# Antibody substitutions against a Clostridium HxlR-type protein

The surface covered by this antibody Fv ran across helices, strands and connecting loops of an HTH hxlR-type domain-containing protein from Clostridium.

Target sequence: MKKKKLRDEDAIEKSLKLLSGKWRLRVILEIYKEDKIRFNKLQKNIDGISSIMLTRILKELIENKLVLREQFDEIPPHVEYSLTREALGLCQVFNVLEELGKKLK

Starting Fv: VH: EVQLVQSGAEVKKPGSSVKVSCKASGGSLYNYIVSWVRQAPGQGLEWMGGIVPVYGLINYAQKFQGRVTITADESTSTAYMELSSLRSEDTAVYYCAREGSYTSFALDSWGQGTLVTVSS VL: NFMLTQPHSVSESPGKTVTISCTRSSGKKKISFVYWYQQRPGSAPTTVIYRTYYRPSGVPDRFSGSIDSSSNSASLTISGLKTEDEADYYCQSLSIPDFITVFGGGTKLTVL

Predicted complex (target, then binder):
Amino acid sequence: MKKKKLRDEDAIEKSLKLLSGKWRLRVILEIYKEDKIRFNKLQKNIDGISSIMLTRILKELIENKLVLREQFDEIPPHVEYSLTREALGLCQVFNVLEELGKKLK
Amino acid sequence: EVQLVQSGAEVKKPGSSVKVSCKASGGSLYNYIVSWVRQAPGQGLEWMGGIVPVYGLINYAQKFQGRVTITADESTSTAYMELSSLRSEDTAVYYCAREGSYTSFALDSWGQGTLVTVSS
Amino acid sequence: NFMLTQPHSVSESPGKTVTISCTRSSGKKKISFVYWYQQRPGSAPTTVIYRTYYRPSGVPDRFSGSIDSSSNSASLTISGLKTEDEADYYCQSLSIPDFITVFGGGTKLTVL
């Protein structure tokens, strides 16, 4: 049998801290489903999330370069959120979560 | 910015395969989308597929699914595209392109192109 | 997948303004991020607009990009046309997250 590869546990812990919690992966998933999305639609797509919580999560995702925020100075002004290239790796995470979820009751 | 140098022109017979290389210098392929785009004589650009090497994430255009294989070798900073079951319609210039560091998903760095001629 | 439709050719005089359209085929998603490439004969393409609106360093500010969600289209506008702008122009968009990429058919710009 092949030996199990050693993992960089410090790198994993950084990802866990960023992605843990009730809402964070769900927020990423809802942005993922849209190419770009405004705050209010994003909040509407996630049942039960408060605007305070969504604002906090988006700020963290932007600071960690997983989400791009663009502001357009039109009347009225608006803001859009989209995923970065760095977030593309989460596609594989969602695929695994989907397959696992199909097996759960 | 990154420089992409492709392997030389090839003449192939119908039914054979071709493998084109794309070597990066002055930058890396590892953390970027690397795409393969072809252009038949007098025709437009046609995306064949791409790879994000760090994630092992590979996708192909539906038209080429089953005939194209895209790989990357981190140790040599080289991406490869192999197209099998060649037909005369596959005669084209084949480009590799990497997304830009600051331009998010734009194909900013292009190789010089590799002419593949498929003739009997 | 989706398709991007461009006019086959456009022409205009030096000093004038031209607009090249790029229309996404109807489907579940509207046109979103659009990229524009210039290609001269015998050369690889170069980026003139990324993410619908932005110019890479070195691209003149007479190049601009826009989007019209109601017609599901993007546009490249080149003002103050110069003879050096004569080239083929391609729009491009991609599907996130799978990064499946689609090019428009290309537009030949002639500057007369």

Numbering is sequential along each chain and follows no antibody scheme. Binder residues carry the prefix VH or VL, and unprefixed residues are the target's. At the start, VH lay against a helical stretch bearing R85, E86, L88, G89 and Q92. VL covered the strand residues E70, F72 and S82, the loop residues D35 and K36, and helical Y32.

All structures and outcomes here came from computation, and none was measured. Each mutant was made from the best design so far, the incumbent, and compared with it.

## 1. VH A106S + VL K29I

VH A106 in CDR-H3 had no consistent target contact, while VL K29 in CDR-L1 formed a salt bridge with D35. The mutant's predicted binding was far weaker than the incumbent's, and it was discarded. No reliable pose emerged. Isoleucine cannot pair with aspartate, a plausible cost, but neither substitution was tested alone.

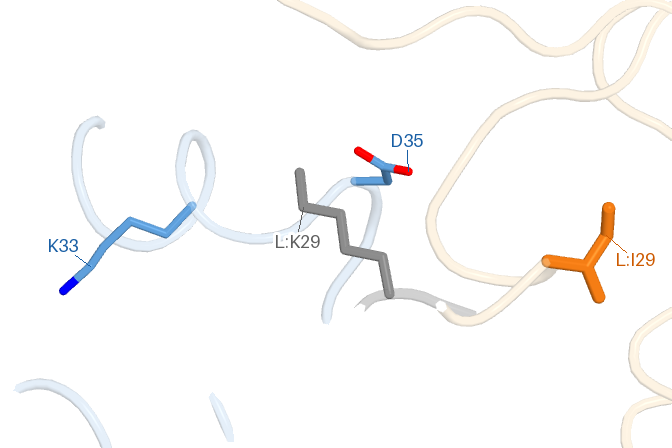
VL K29I is overlaid on the earlier pose near target K33 and D35, with the old side chain gray, the new one orange and target residues blue. Only one of the repeated predictions is pictured each time, with dashes for its possible hydrogen bonds; the text follows the consensus of the predictions, so the two can differ.

## 2. VH Y55K + VH L57M

In CDR-H2, VH Y55 rested on L88 and G89, hydrogen-bonded to the E86 backbone, and used its own backbone to bond with Q92. VH L57 only grazed L88. Predicted affinity fell steeply, so the incumbent stayed. The complex could not be modelled with confidence. Lysine may be a poor replacement for a broad ring lying against a helix, although the methionine could also have contributed.

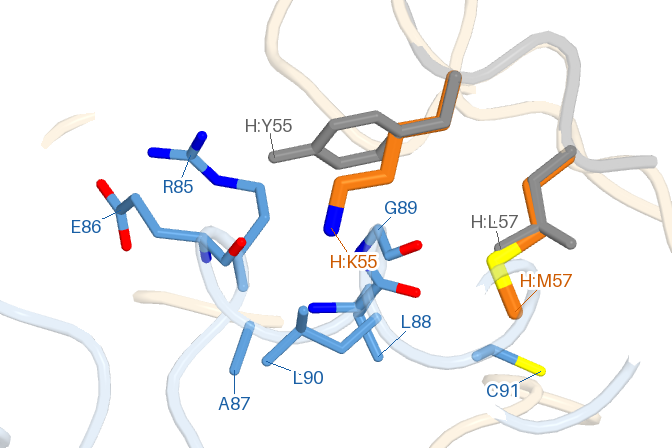
VH Y55K + VH L57M is overlaid on the earlier pose beside the target stretch from R85 to C91.

## 3. VL P97K

VL P97 in CDR-L3 sat against target Y32. The model suggested that lysine left affinity higher than before, and this mutant became the incumbent. VL K97 kept the packing and added a backbone hydrogen bond to Y32. The VL I96 backbone also bonded to D35, and VH L57 reached C91. Proline restricts a loop and lacks an amide hydrogen, so freeing the backbone may have mattered more than adding charge.

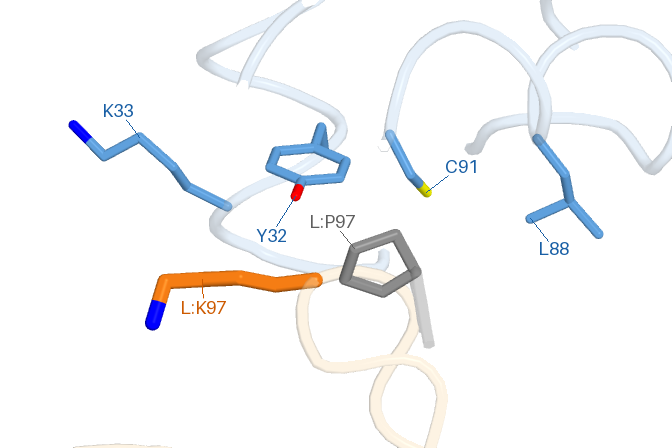
VL P97K is shown with target Y32, K33, L88 and C91.

## 4. VL S95H + VL I96E

In the same loop, VL S95 brushed D35, and VL I96 made its newly acquired backbone bond to that residue. The mutant showed greatly reduced predicted binding and was dropped. Its placement on the target was uncertain. Glutamate might have repelled D35, or the bulkier histidine might have displaced the loop.

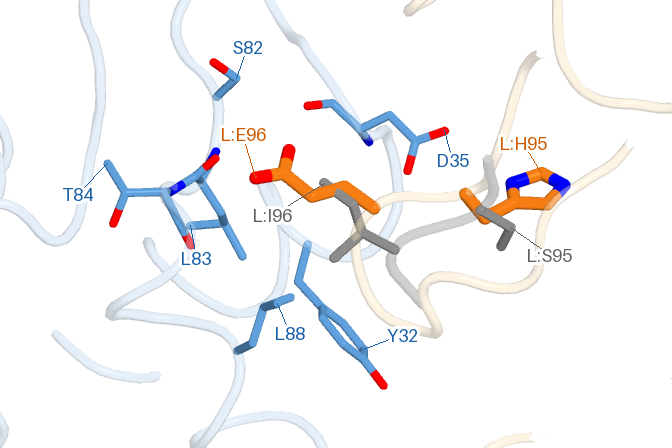
VL S95H + VL I96E is superimposed on the earlier pose near target Y32, D35, S82 and L88.

## 5. VL F33Y + VL R51K

VL F33 in CDR-L1 lay against K36 and S82. VL R51 in CDR-L2 formed a salt bridge with E70 and a hydrogen bond with S82. Introduced into the incumbent, the pair produced a loss in predicted binding and was not kept. VL Y33 retained the packing and added hydrogen bonds to E70 and S82, while VL K51 kept the salt bridge but lost S82. Perhaps the new hydroxyl could not make up for arginine's ability to span these strand residues.

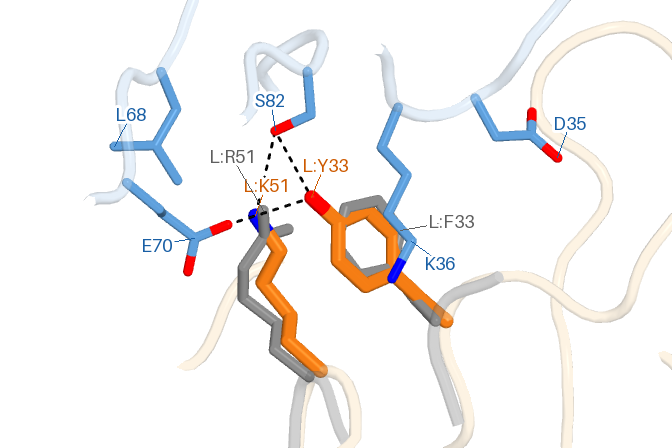
VL F33Y + VL R51K is shown with target D35, K36, L68, E70 and S82.

## 6. VH I33M + VH F105E

VH I33 in CDR-H1 contacted L88, and VH F105 in CDR-H3 covered T84, R85 and L88. Modelled binding was much weaker than that of the incumbent, which remained in place. VH M33 only skimmed R85. VH E105 touched R85 and hydrogen-bonded to its backbone, but left T84 and L88. VH Y32 also lost its packing against R85, as did VH Y55 against L88. Reduced nonpolar coverage of the helix probably outweighed the new bond.

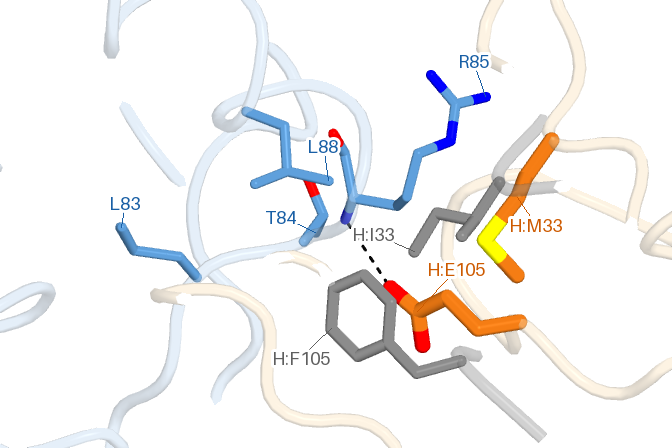
VH I33M + VH F105E appears beside target L83, T84, R85 and L88.

## 7. VH V52L

VH V52 in CDR-H2 scarcely reached L88. With leucine, predicted affinity stayed about level, and the incumbent was retained. The longer side chain settled against R85 and L88, but VH I33 lost its packing with L88, VH L57 with C91, and VH F105 with T84. Despite some further gains elsewhere, contact seems mostly to have been redistributed.

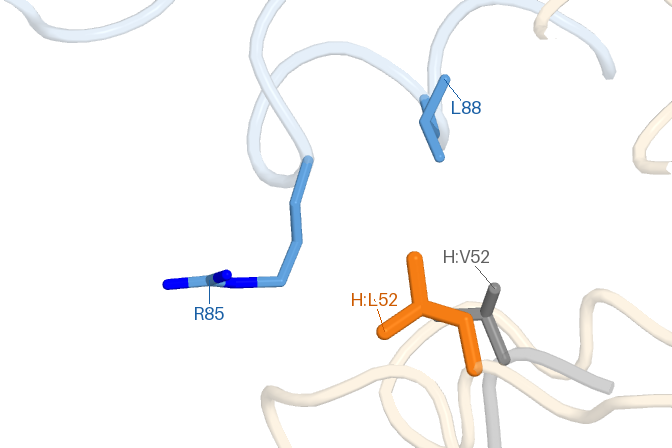
VH V52L is shown with target R85 and L88.

## 8. VH V52L + VL L94M

VH V52 had only marginal contact with L88, as did VL L94 in CDR-L3 with D35. The model put affinity higher than before, and both substitutions entered the incumbent. VH L52 again lay against R85 and L88, while VL M94 still hardly touched D35. Since VH V52L alone had been neutral, the methionine apparently made the difference in this combination. The contacts did not explain how.

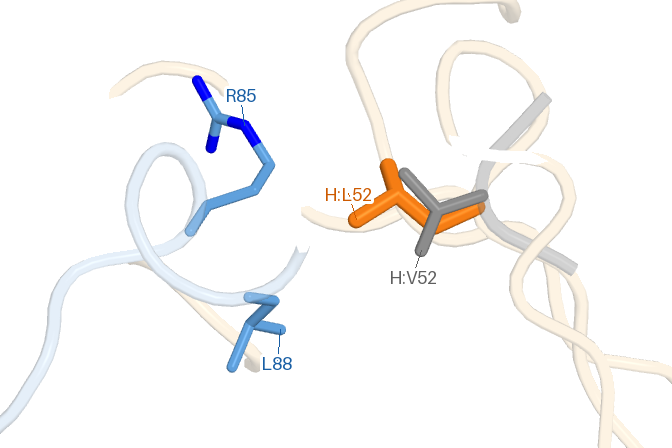
The VH V52L substitution of this pair is shown beside target R85 and L88.

## 9. VH I33R

VH I33 now made only glancing contact with R85 and L88. The mutant showed sharply reduced binding in the prediction and was set aside. No dependable pose was found. A long, positive side chain may have been both crowded here and repelled by R85.

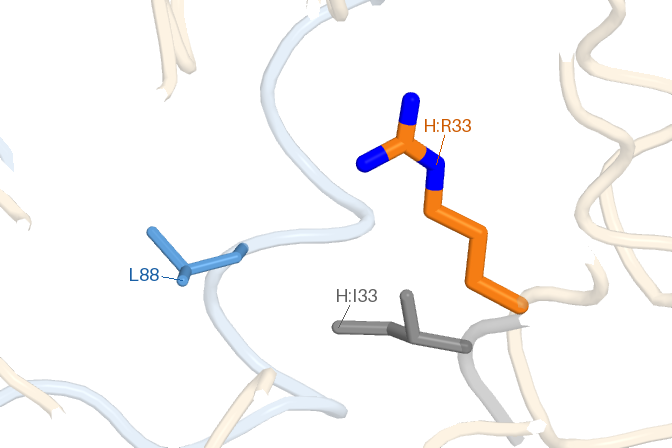
VH I33R is shown with target L88.

## 10. VH I33L + VH F105E

VH I33 lay at the fringe of R85 and L88, while VH F105 pressed against them. Together, the substitutions produced a large loss in computed binding, and neither was kept. VH L33 had no stable target contact. VH E105 again touched R85 and bonded to its backbone, but gave up L88, and VH Y32 and VH Y55 lost the same packing as in mutant 6. The repetition pointed toward the shared glutamate, although VH I33 had changed on each occasion.

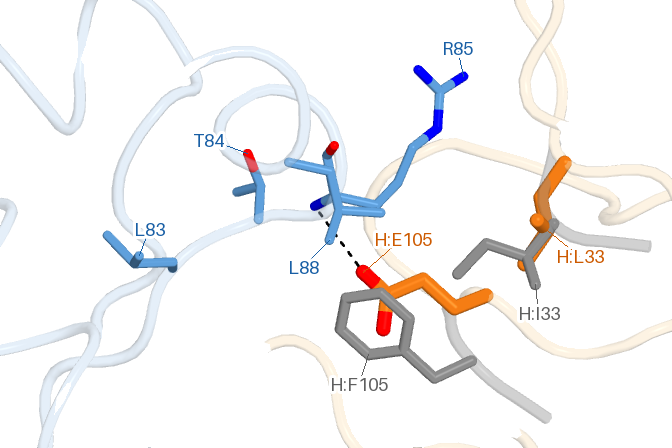
VH I33L + VH F105E appears with target L83, T84, R85 and L88.

## 11. VL R51H

VL R51 still linked E70 and S82. Predicted binding with histidine was far weaker than the incumbent's, so arginine stayed. VL H51 hardly reached E70, leaving no salt bridge or bond to S82, and VL Y54 also lost its hydrogen bond to E70. Histidine is shorter and usually uncharged, so this position likely needed both reach and positive charge.

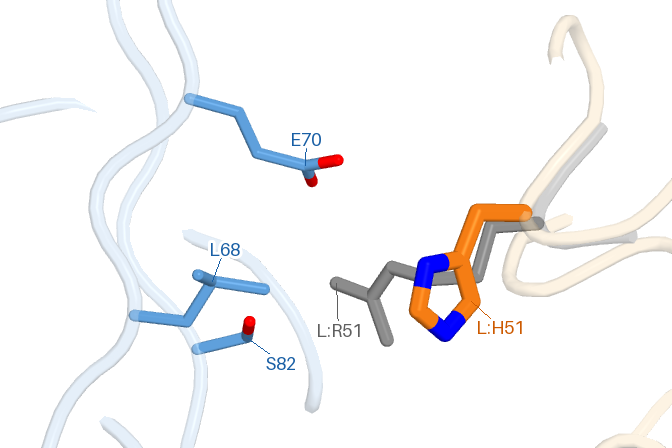
VL R51H is shown with target L68, E70 and S82.

## 12. VL S32Q

In the incumbent, VL S32 of CDR-L1 lightly touched D35 and K36. Predicted affinity fell, and serine was retained. VL Q32 packed against K36, and contacts appeared elsewhere, including VL F33 with D35 and VL R51 with L68. These additions left the decline unexplained, a reminder that more contact need not mean a better design.

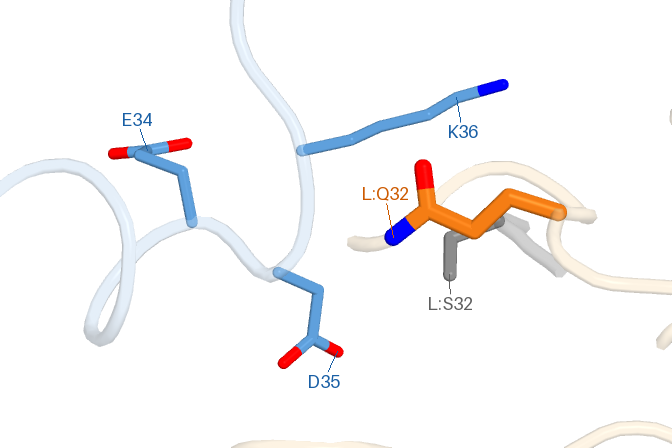
VL S32Q is shown beside target E34, D35 and K36.

## 13. VH N31K + VL R51M

VH N31 in CDR-H1 hydrogen-bonded through its backbone to R85, and VL R51 engaged E70 and S82. The model suggested far lower affinity than before, leaving the incumbent unchanged. The mutant could not be placed reliably. Methionine cannot form the salt bridge, consistent with the histidine result, but a lysine near R85 may also have been costly.

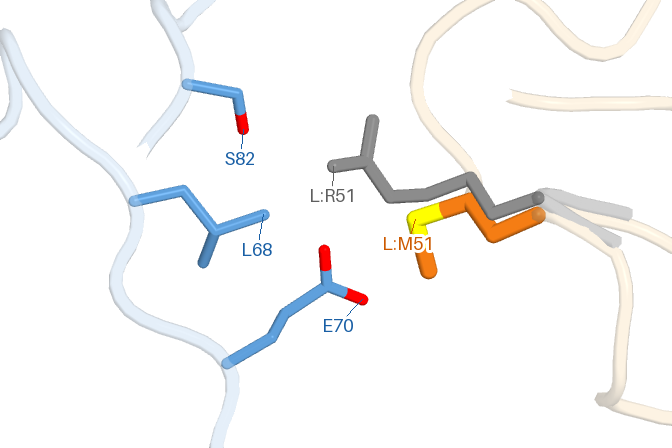
VL R51M is overlaid on the earlier pose with target L68, E70 and S82.

## 14. VL F33E

The VL F33 ring rested on K36 and S82. The mutant showed reduced predicted binding and was not carried forward. VL E33 kept contact with K36 and formed a salt bridge with it, but also sat close to negatively charged E70. VL R51 lost its bond to S82. Repulsion and the disturbed neighbor probably cost more than the new charge pair returned.

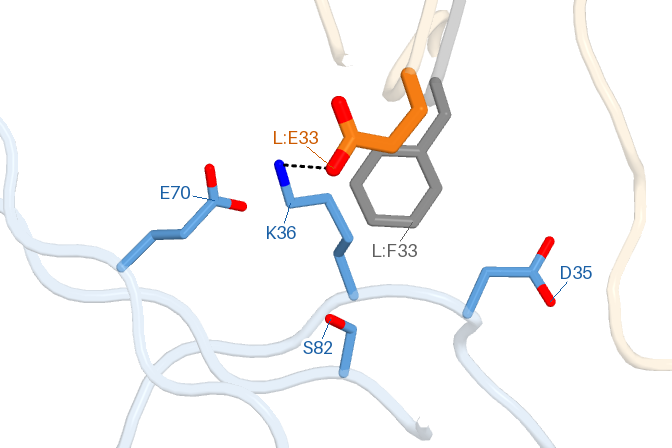
VL F33E is shown with target D35, K36, E70 and S82.

## 15. VH E99D

VH E99 in CDR-H3 lay against R85 and formed a salt bridge with it. Introduced into the incumbent, aspartate produced a gain in predicted binding and was kept. VH D99 preserved those interactions. In addition, VH I33 packed against R85, and backbone hydrogen bonds formed from VH G100 to R85 and from VH G56 to Q92. The shorter acid may have let the surrounding loops settle closer to the helix.

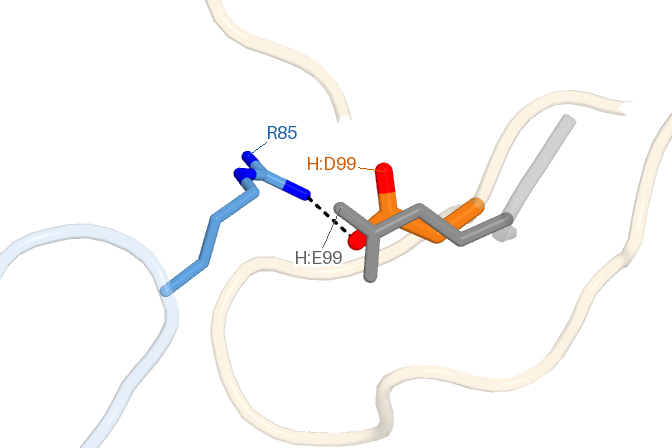
VH E99D is shown with target R85.

## The resulting design and the target's preferences

The best design overall carried VH V52L + VH E99D + VL L94M + VL P97K. Its predicted binding was far stronger than the starting design's, and its interface was modelled with confidence.

Final Fv: VH: EVQLVQSGAEVKKPGSSVKVSCKASGGSLYNYIVSWVRQAPGQGLEWMGGILPVYGLINYAQKFQGRVTITADESTSTAYMELSSLRSEDTAVYYCARDGSYTSFALDSWGQGTLVTVSS VL: NFMLTQPHSVSESPGKTVTISCTRSSGKKKISFVYWYQQRPGSAPTTVIYRTYYRPSGVPDRFSGSIDSSSNSASLTISGLKTEDEADYYCQSMSIKDFITVFGGGTKLTVL

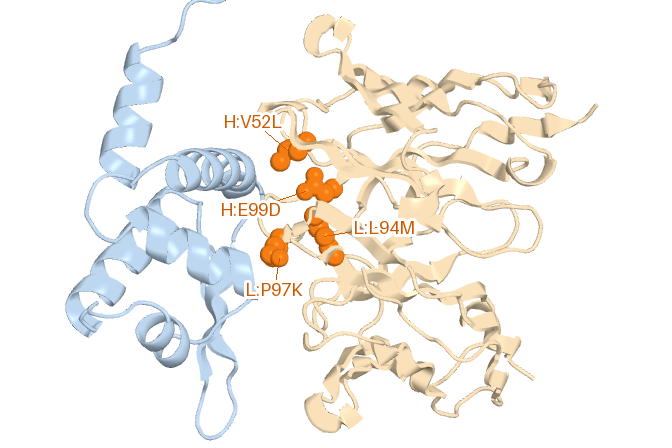
The whole final complex is shown with the target pale blue, the binder pale orange and side chains that differ from the start as orange spheres.

Around R85 and L88, the predictions favored a short acid at VH 99 to pair with the arginine, surrounded by nonpolar and aromatic side chains: VH I33, VH L52, VH Y55 and VH F105. Every mutant that put a charge at VH 33, VH 55 or VH 105 fared far worse, although only VH I33R was tested alone.

On the strands, the predictions favored arginine at VL 51, spanning E70 and S82, with phenylalanine at VL 33. Near target Y32 and D35, they preferred lysine to proline at VL 97, serine to glutamine at VL 32, and methionine at VL 94 in the company of VH L52. They argued against placing acids beside E70 or, less certainly, D35, and against trading aromatic packing for an extra polar bond.